Mutations in a minibinder directed at a macaque NACHT, LRR and PYD domains-containing protein 12-like protein

The target is NACHT, LRR and PYD domains-containing protein 12-like isoform X4, from Macaca.

Target sequence: MTILEKGIKPNFQLVVTLLYIYFITEASRNFRSFQLCSLPVSQLHLLCQALRNPYCKIKDLRFFRRLISSSCGALAAVLSSNQWLTELEFSETKLEASALKLLCEGLKDTNCKLQKLKLCASLLPEGSEAVCRYLSCVLICNPDLTELDPSENPLGDIGVKYLCVGLRHSNCKVEKLDLL

Starting binder sequence: NPSTFVVDMSEFDDVDMDNLTPDEEIDVANRHKDTMARQMSKVMSEESVQRFRKFADKLISALEEVHEEERARQ

In silico complex, binder last:
């Protein structure tokens, strides 16, 4: 709309970008909870831009089934700056440990206000122990986090031990935990 | 949850968005419009859906014009 009125000639990428911005912005007027299925990497970056729109007051964001490992840095940056987002869920997404490491850096940021993190069936078996170490550090560093759901993941006995270290720490405020 | 807005773009999983011909770009843009409009129509007014369609049609028409200008230069 505004870009075309200013005489800017669009390319394909801009057209798709503006469609997603309009689509998410319009939905955000009536909804505070979003479930995203199969967003490509470029579109996740556009979503992160839309989350900065002052009319976009999404509180709950859920990713279903799409692997988004290469964009978790952009999402981590949102976590360190966005004041509205309180719940983040990944379900059946098969995230790499390196992506979860980046996300956890955002979750440890003192500006992060996320209260609920759900990773149901979302971790690859490879690196799940390392992810549990990252999550344990988040539990120690982020007092706003009150709910953690790592259910249906291959954490193993060692992974659970790492989580328990974080859970027992005096800074940890988690009061709801799902391990099934 | 009935208060959750679902965005399902799985239709585009096999589309290489960085390697499309000009005609394919128009087709994929229209498919995004139609898919998004369908998802909006489940939970929004017909007026809201039509405003989105008009917005999308303006963008896609502008892209078609750019493609036509580039074709004429080549």
């Amino acid at each position: 709309m505004t870009i075309l009125e200013k005489g800017i000639k669009p390319n394909f990428q801009l057209v798709v970008t503006l469609l997603y911005i309009y689509f998410i912005t319009e939905a955000s007027r009536n909804f505070r909870s979003f479930q995203l299925c199969s967003l490509p990497v470029s579109q996740l970056h556009l979503l992160c831009q839309a989350l900065r729109n002052p009319y976009c007051k999404i509180k709950d964001l859920r990713f279903f089934r799409r692997l988004i490992s290469s964009s978790c840095g952009a999402l981590a940056a949102v976590l360190s700056s966005n004041q509205w987002l309180t719940e983040l869920e990944f379900s059946e997404t098969k995230l790499e440990a390196s992506a979860l490491k980046l996300l956890c850096e955002g979750l440890k940021d003192t500006n992060c206000k996320l209260q609920k993190l759900k990773l149901c069936a979302s971790l690859l078996p490879e690196g799940s122990e390392a992810v549990c170490r990252y999550l344990s550090c988040v539990l120690i560093c982020n007092p706003d986090l009150t709910e953690l759901d790592p259910s249906e993941n291959p954490l193993g006995d060692i992974g659970v031990k790492y989580l328990c270290v974080g859970l027992r720490h005096s800074n940890c405020k988690v009061e709801k935990l799902d391990l099934l | 949850n009935p208060s959750t807005f679902v965005v399902d773009m799985s239709e585009f999983d096999d589309v290489d968005m960085d390697n499309l011909t000009p005609d394919e770009e128009i087709d994929v843009a229209n498919r995004h419009k139609d898919t998004m409009a369908r998802q909006m129509s489940k939970v929004m007014s017909e007026e809201s859906v039509q405003r989105f369609r008009k917005f999308a049609d303006k963008l896609i028409s502008a892209l078609e014009e750019v493609h036509e200008e580039e074709r004429a230069r080549q």

All structures and effects on binding described here are computed, and none has been measured.

1. Mutating Val66 to Tyr, in the binder's second helix, is predicted to be neutral. Valine contacts the target's Lys9, and the larger ring also reaches its Pro10 and Asn11, while binder Glu65 and Glu69 come to rest against Lys9. Covering more of this largely polar loop seems to add little, and the starting design remains the baseline.

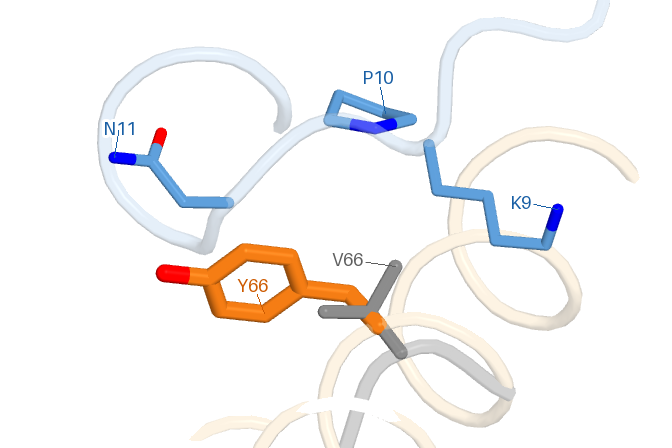
Val66 to Tyr beside target Lys9, Pro10 and Asn11, with the old side chain in gray, the new one in orange and target residues in blue. These views use one predicted model apiece and draw its polar contacts as dashes; some don't hold up in repeat predictions, and the text doesn't count them.

2. Ser10 to Tyr, in a binder loop, together with Glu25 to Gln, in the first helix, is predicted to be beneficial. Serine grazes the target's Cys37 and Ser38, and tyrosine its Ser38 and Arg66. Position 25 sheds its charge but stays against target Phe12, while binder Met9 loses a backbone hydrogen bond to Cys37. These contacts do not explain the gain, and neither mutation can be credited alone. Both enter the baseline.

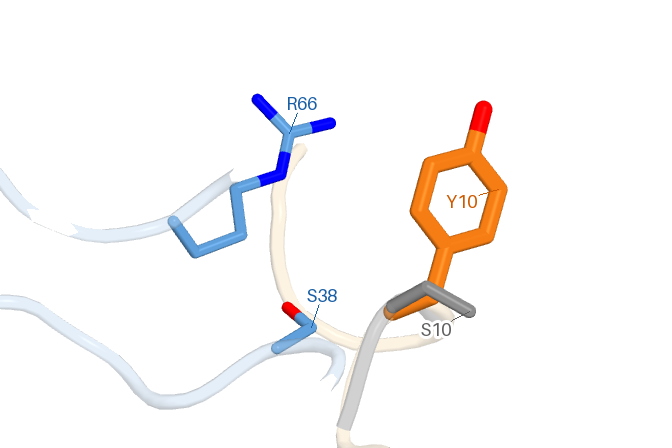
Ser10 to Tyr, with target Ser38 and Arg66.

3. Replacing Met36 with Phe in the first helix is predicted to be beneficial. Both side chains lie against the target's Leu19, Tyr20 and Phe23, but a rigid aromatic ring plausibly fills this hydrophobic, aromatic patch better than flexible methionine. Elsewhere, binder Met9 gains contact with target Gln43, binder Met17 reaches target Ser42, and binder His32 shifts from target Tyr20 to Val16. Phe36 is carried forward.

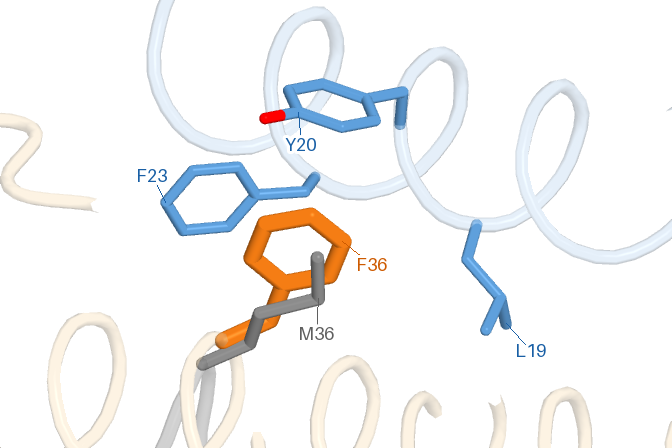
Met36 to Phe, with target Leu19, Tyr20 and Phe23.

4. Gln39 to Leu, a turn further along the same helix, is predicted to be neutral. Leucine meets the target's Phe23 just as glutamine does. A nonpolar side chain might seem the natural partner for that ring, but it finds no additional contact, and the baseline keeps Gln39.

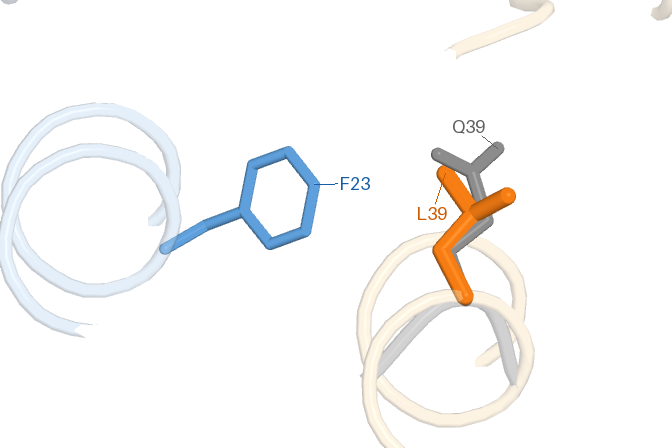
Gln39 to Leu, with target Phe23.

5. With Val66 changed to Leu, the predicted effect is neutral. Leucine keeps the contact with target Lys9 and adds Asn11, and binder Glu65 and Glu69 again settle against Lys9. Since neither an aromatic nor a longer aliphatic side chain improves on valine, extra bulk appears to go unrewarded here. Val66 stays.

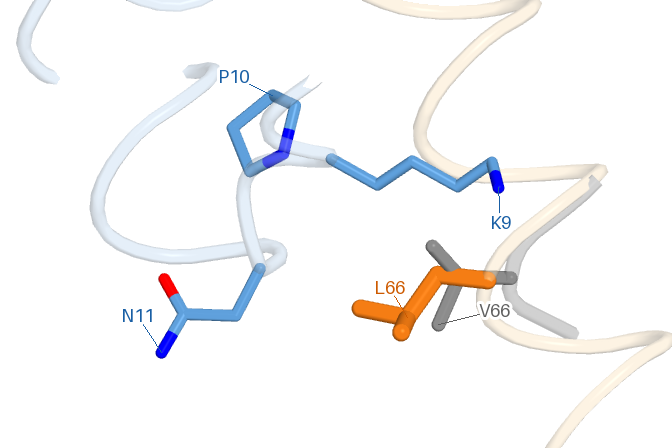
Val66 to Leu, with target Lys9, Pro10 and Asn11.

6. Exchanging the binder's Tyr10 for Lys is predicted to be neutral. In the current baseline, tyrosine rests against target Ser38 and forms a backbone hydrogen bond with it, and lysine does the same. A bond between main chains needs no particular side chain, which may be why such different residues are interchangeable. Tyr10 is retained.

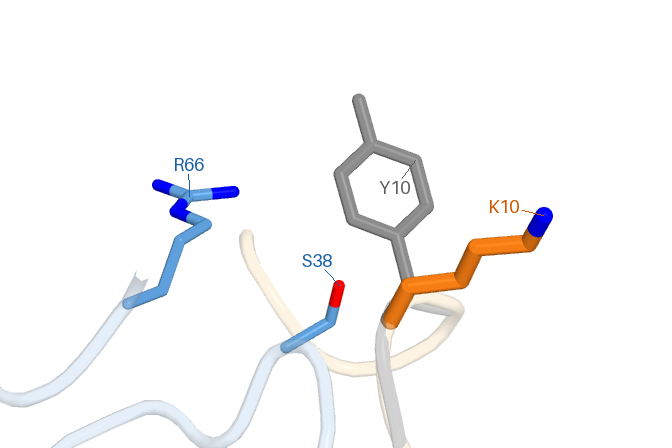
Tyr10 to Lys, with target Ser38 and Arg66.

7. The mutation of binder Phe12 to Tyr, in the same loop, is predicted to be deleterious. Phenylalanine sits against the target's Gln43, whereas tyrosine only brushes Pro40 and Gln43. Binder Met9 regains its backbone bond to target Cys37 but loses Gln43, and binder Met17 loses target Ser42. The added hydroxyl may be hard to accommodate, loosening the fit of the loop. The baseline keeps phenylalanine.

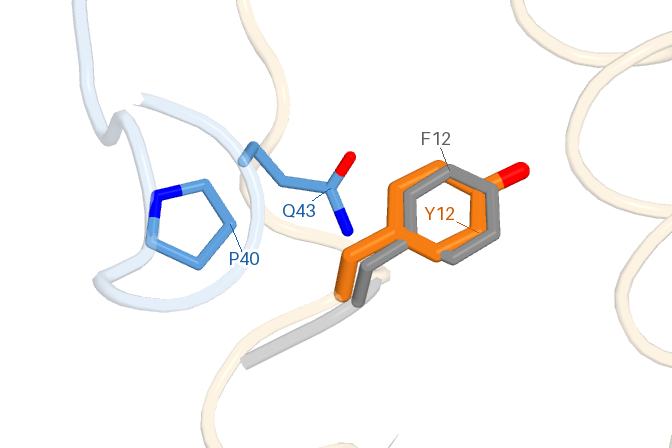
Binder Phe12 to Tyr, with target Pro40 and Gln43.

8. A design combining Phe5 to Tyr, in the binder's strand, with Val43 to Ile, in its first helix, is predicted to be deleterious. Tyrosine preserves the contacts with target Phe23, Ala27, Phe31 and Phe34 and the backbone bonds to Ser33 and Gln35. Isoleucine adds target Ala27 to valine's contact with Phe31. Binder Met9 recovers its bond to Cys37 but leaves Gln43, and binder Thr4 leaves Gln35. A hydroxyl in such nonpolar surroundings could be costly, though this design alone cannot separate the two mutations. Neither is kept.

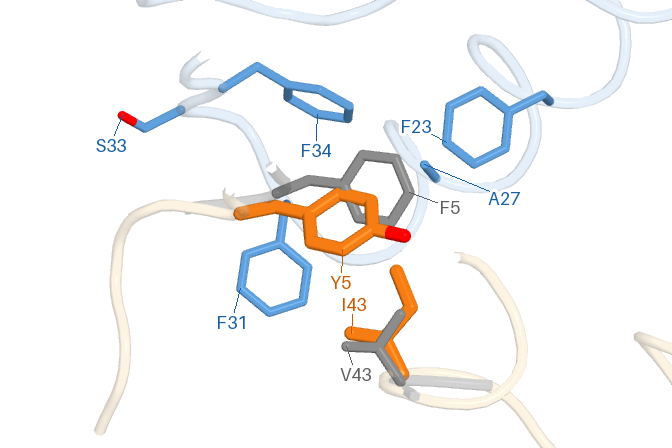
Phe5 to Tyr and Val43 to Ile, with target Phe23, Ala27, Phe31, Ser33 and Phe34.

9. Shortening Met9 to Ala, just beyond the binder's strand, is predicted to be deleterious. Methionine reaches the target's Leu39 and Gln43, while alanine retains Leu39 and forms the backbone bond to Cys37. Binder Asp14 gains contact with target Pro40, but Thr4 withdraws from target Phe34 and Gln35, and Tyr10 from target Ser38. The long side chain probably fills space and helps seat the surrounding segment. Met9 remains.

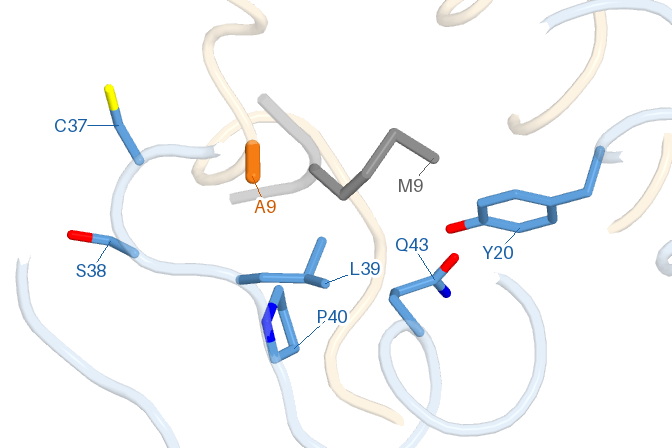
Met9 to Ala, with target Tyr20, Cys37, Ser38, Leu39, Pro40 and Gln43.

10. On its own, Val43 to Ile is predicted to be neutral. The extra methylene again extends the contact from target Phe31 to Ala27, while binder Tyr10 no longer rests against Ser38. Because isoleucine is tolerated on the same baseline, the loss in design 8 most likely arises from Tyr5, alone or in combination with it. Val43 is retained.

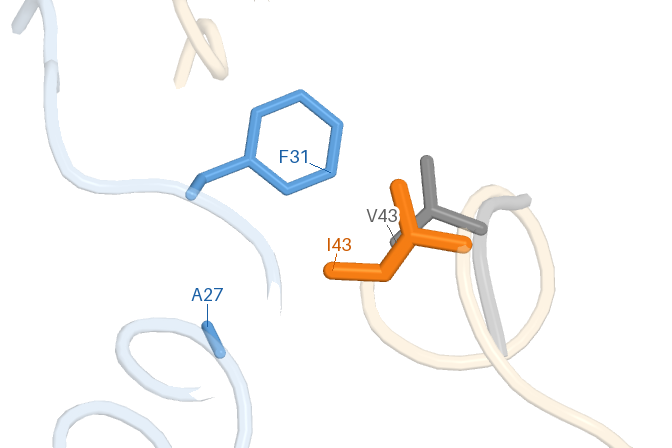
Val43 to Ile, with target Ala27 and Phe31.

11. For Val6 to Ile, in the binder's strand, the prediction is neutral. Either residue makes only glancing contact with target Gln35 and Cys37. Side chains alternate sides along a strand, so this one probably points away from the surface engaged by Phe5 and Val7, and both β-branched residues suit a strand. The baseline is unchanged.

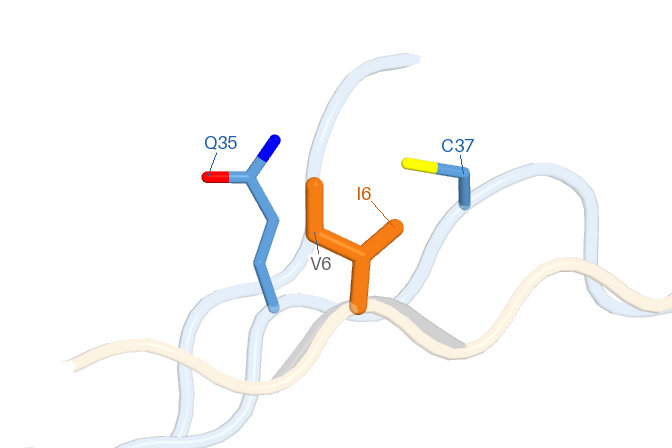
Val6 to Ile, with target Gln35 and Cys37.

12. Substituting Tyr for Thr4, just before the strand, is predicted to be neutral. Threonine hydrogen-bonds to target Ser33 and lies against Ser33, Phe34 and Gln35. Tyrosine gives up the hydrogen bond but keeps the other contacts and extends to target Arg62. The broader surface may offset the lost polar interaction, and Thr4 stays.

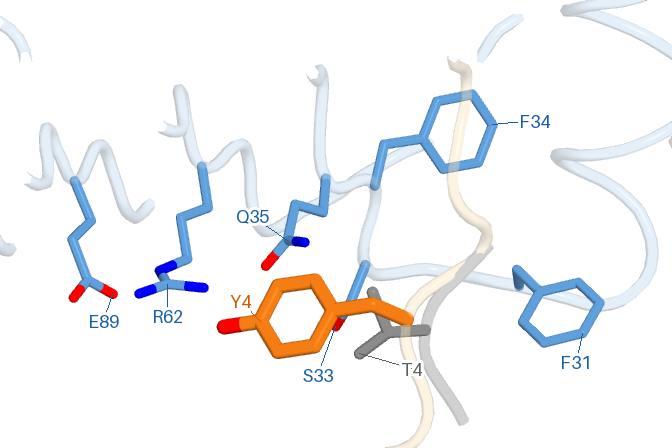
Thr4 to Tyr, with target Phe31, Ser33, Phe34, Gln35, Arg62 and Glu89.

13. Gln39 to Asn, in the first helix, is predicted to be beneficial. The shorter amide still touches target Phe23, and the differences appear elsewhere. Binder Met9 regains its backbone bond to target Cys37, and the backbones of binder Met9 and Phe12 accept hydrogen bonds from target Arg66. Lost are the salt bridge from binder Asp13 to Arg66 and the contacts of Thr4 with Gln35 and Met9 with Gln43. As leucine made no difference here, the gain may reflect a shorter side chain letting the binder settle differently, although the link to the loop is uncertain. Asn39 joins the baseline.

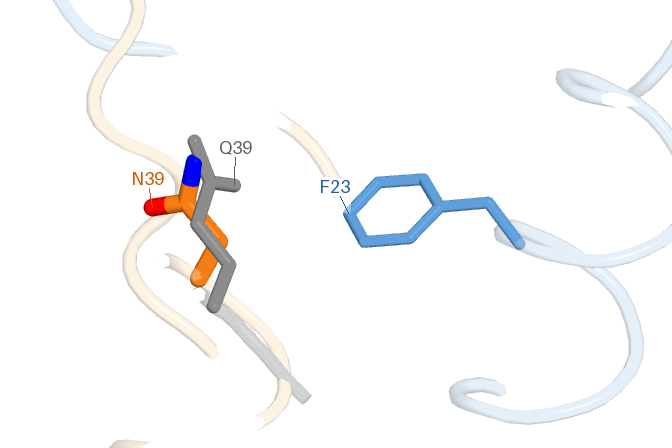
Gln39 to Asn, with target Phe23.

14. Changing Leu20 to Lys, in the loop before the first helix, is predicted to be neutral. Leucine lies against the target's Phe12, which lysine scarcely reaches, and binder Met9 loses its hydrogen bond to target Arg66. Binder Met17, Gln25, Val28 and Leu63 also surround that ring, which may make this contact dispensable. Leu20 is kept.

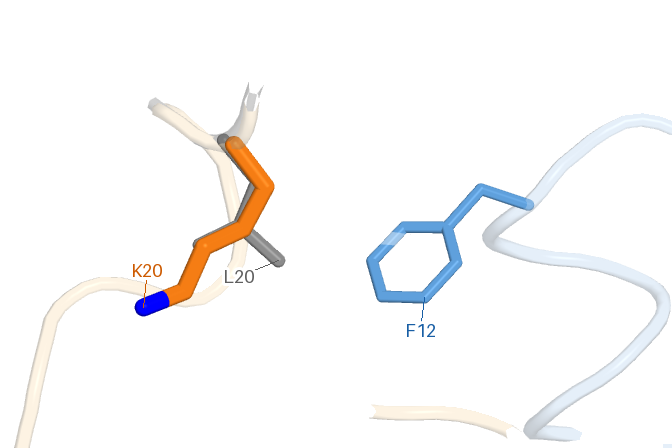
Leu20 to Lys, with target Phe12.

15. Together, Met17 to Val in the loop and Phe55 to Met in the second helix are predicted to be neutral. Position 17 keeps target Phe12 and trades Val16 for Leu46. Position 55 keeps target Met1 and Tyr22 but loses Leu18 and Leu19. Among other shifts, binder Met9 gains target Tyr20 and loses its bond to Arg66, Asn39 leaves target Phe23, and Met44 moves from target Glu26 to Phe31. Both positions stay hydrophobic, which may suffice, but opposing effects could also cancel. Neither mutation is adopted.

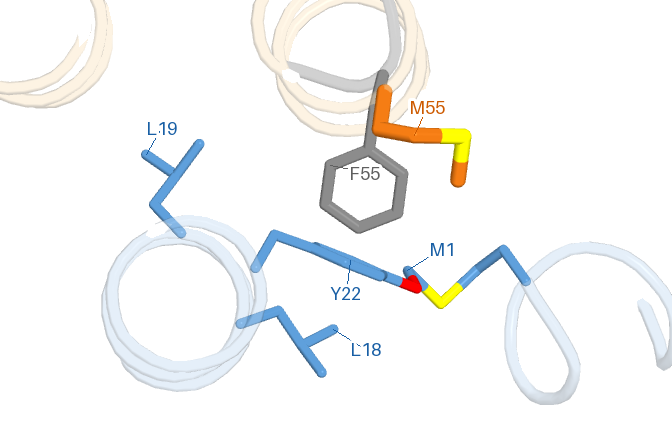
Phe55 to Met, with target Met1, Leu18, Leu19 and Tyr22.

16. Lys58 to Asp, in the second helix, is predicted to be neutral. Both side chains lie at the very edge of contact with target Leu4. With no charged partner evident on the target, reversing the charge presumably has little to act on. The baseline retains lysine.

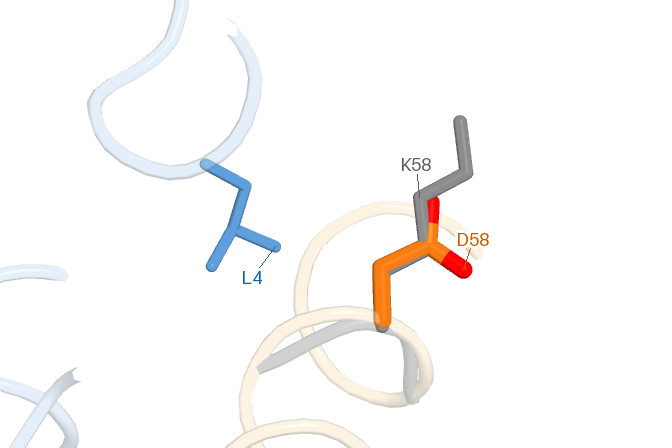
Lys58 to Asp, with target Leu4.

17. Replacing Ser3 with Ala, near the binder's N terminus, is predicted to be neutral. Serine skims the target's Phe31, Arg32 and Ser33, and alanine only Phe31 and Ser33. The hydroxyl makes no hydrogen bond to the target, so its removal appears to cost nothing. Ser3 stays.

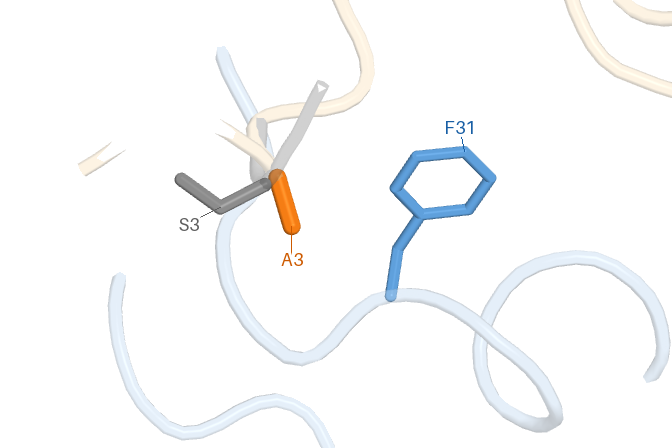
Ser3 to Ala, with target Phe31.

The best design overall is design 13, which carries Ser10 to Tyr, Glu25 to Gln, Met36 to Phe and Gln39 to Asn. It is predicted to be far better than the starting binder, and its interface is modelled with confidence.

Final binder sequence: NPSTFVVDMYEFDDVDMDNLTPDEQIDVANRHKDTFARNMSKVMSEESVQRFRKFADKLISALEEVHEEERARQ

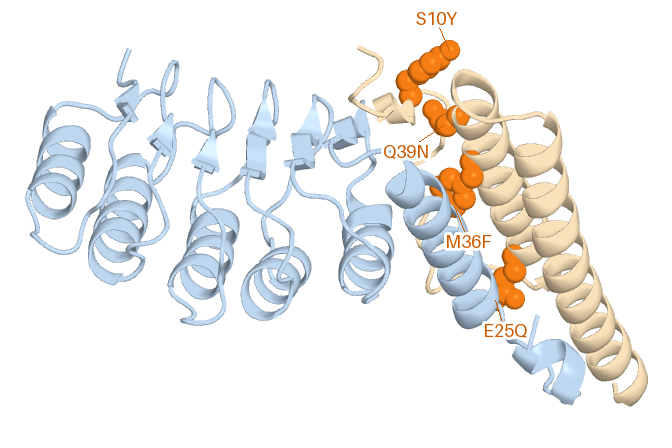
The whole final complex, with the target in pale blue, the binder in pale orange and the side chains that differ from the start as orange spheres.

The predictions favor a binder that pairs a short strand with target residues Ser33 to Cys37 and covers the neighboring helix with hydrophobic side chains. Binder Phe5 and Val7 bond to the target strand through their backbones and join Phe36 and Met40 around target Phe23. Phenylalanine is preferred to methionine at position 36, and the short amide of asparagine to glutamine at position 39, where leucine offers nothing. In the second helix, Phe52, Phe55, Leu59 and Leu63 together cover target Val15, Leu18, Leu19 and Tyr22, although of these only position 55 is varied.

In the binder loop, the predictions favor a long side chain such as methionine at position 9 and phenylalanine at position 12, with their backbones available to target Arg66. Tyr10 and Gln25 are favored as a pair, though lysine serves equally at position 10. The changes to avoid are truncating Met9 and adding a hydroxyl to binder Phe12 or, probably, Phe5. Added bulk at positions 4, 6, 43 and 66 and altered charge at positions 20 and 58 are tolerated but bring no predicted benefit.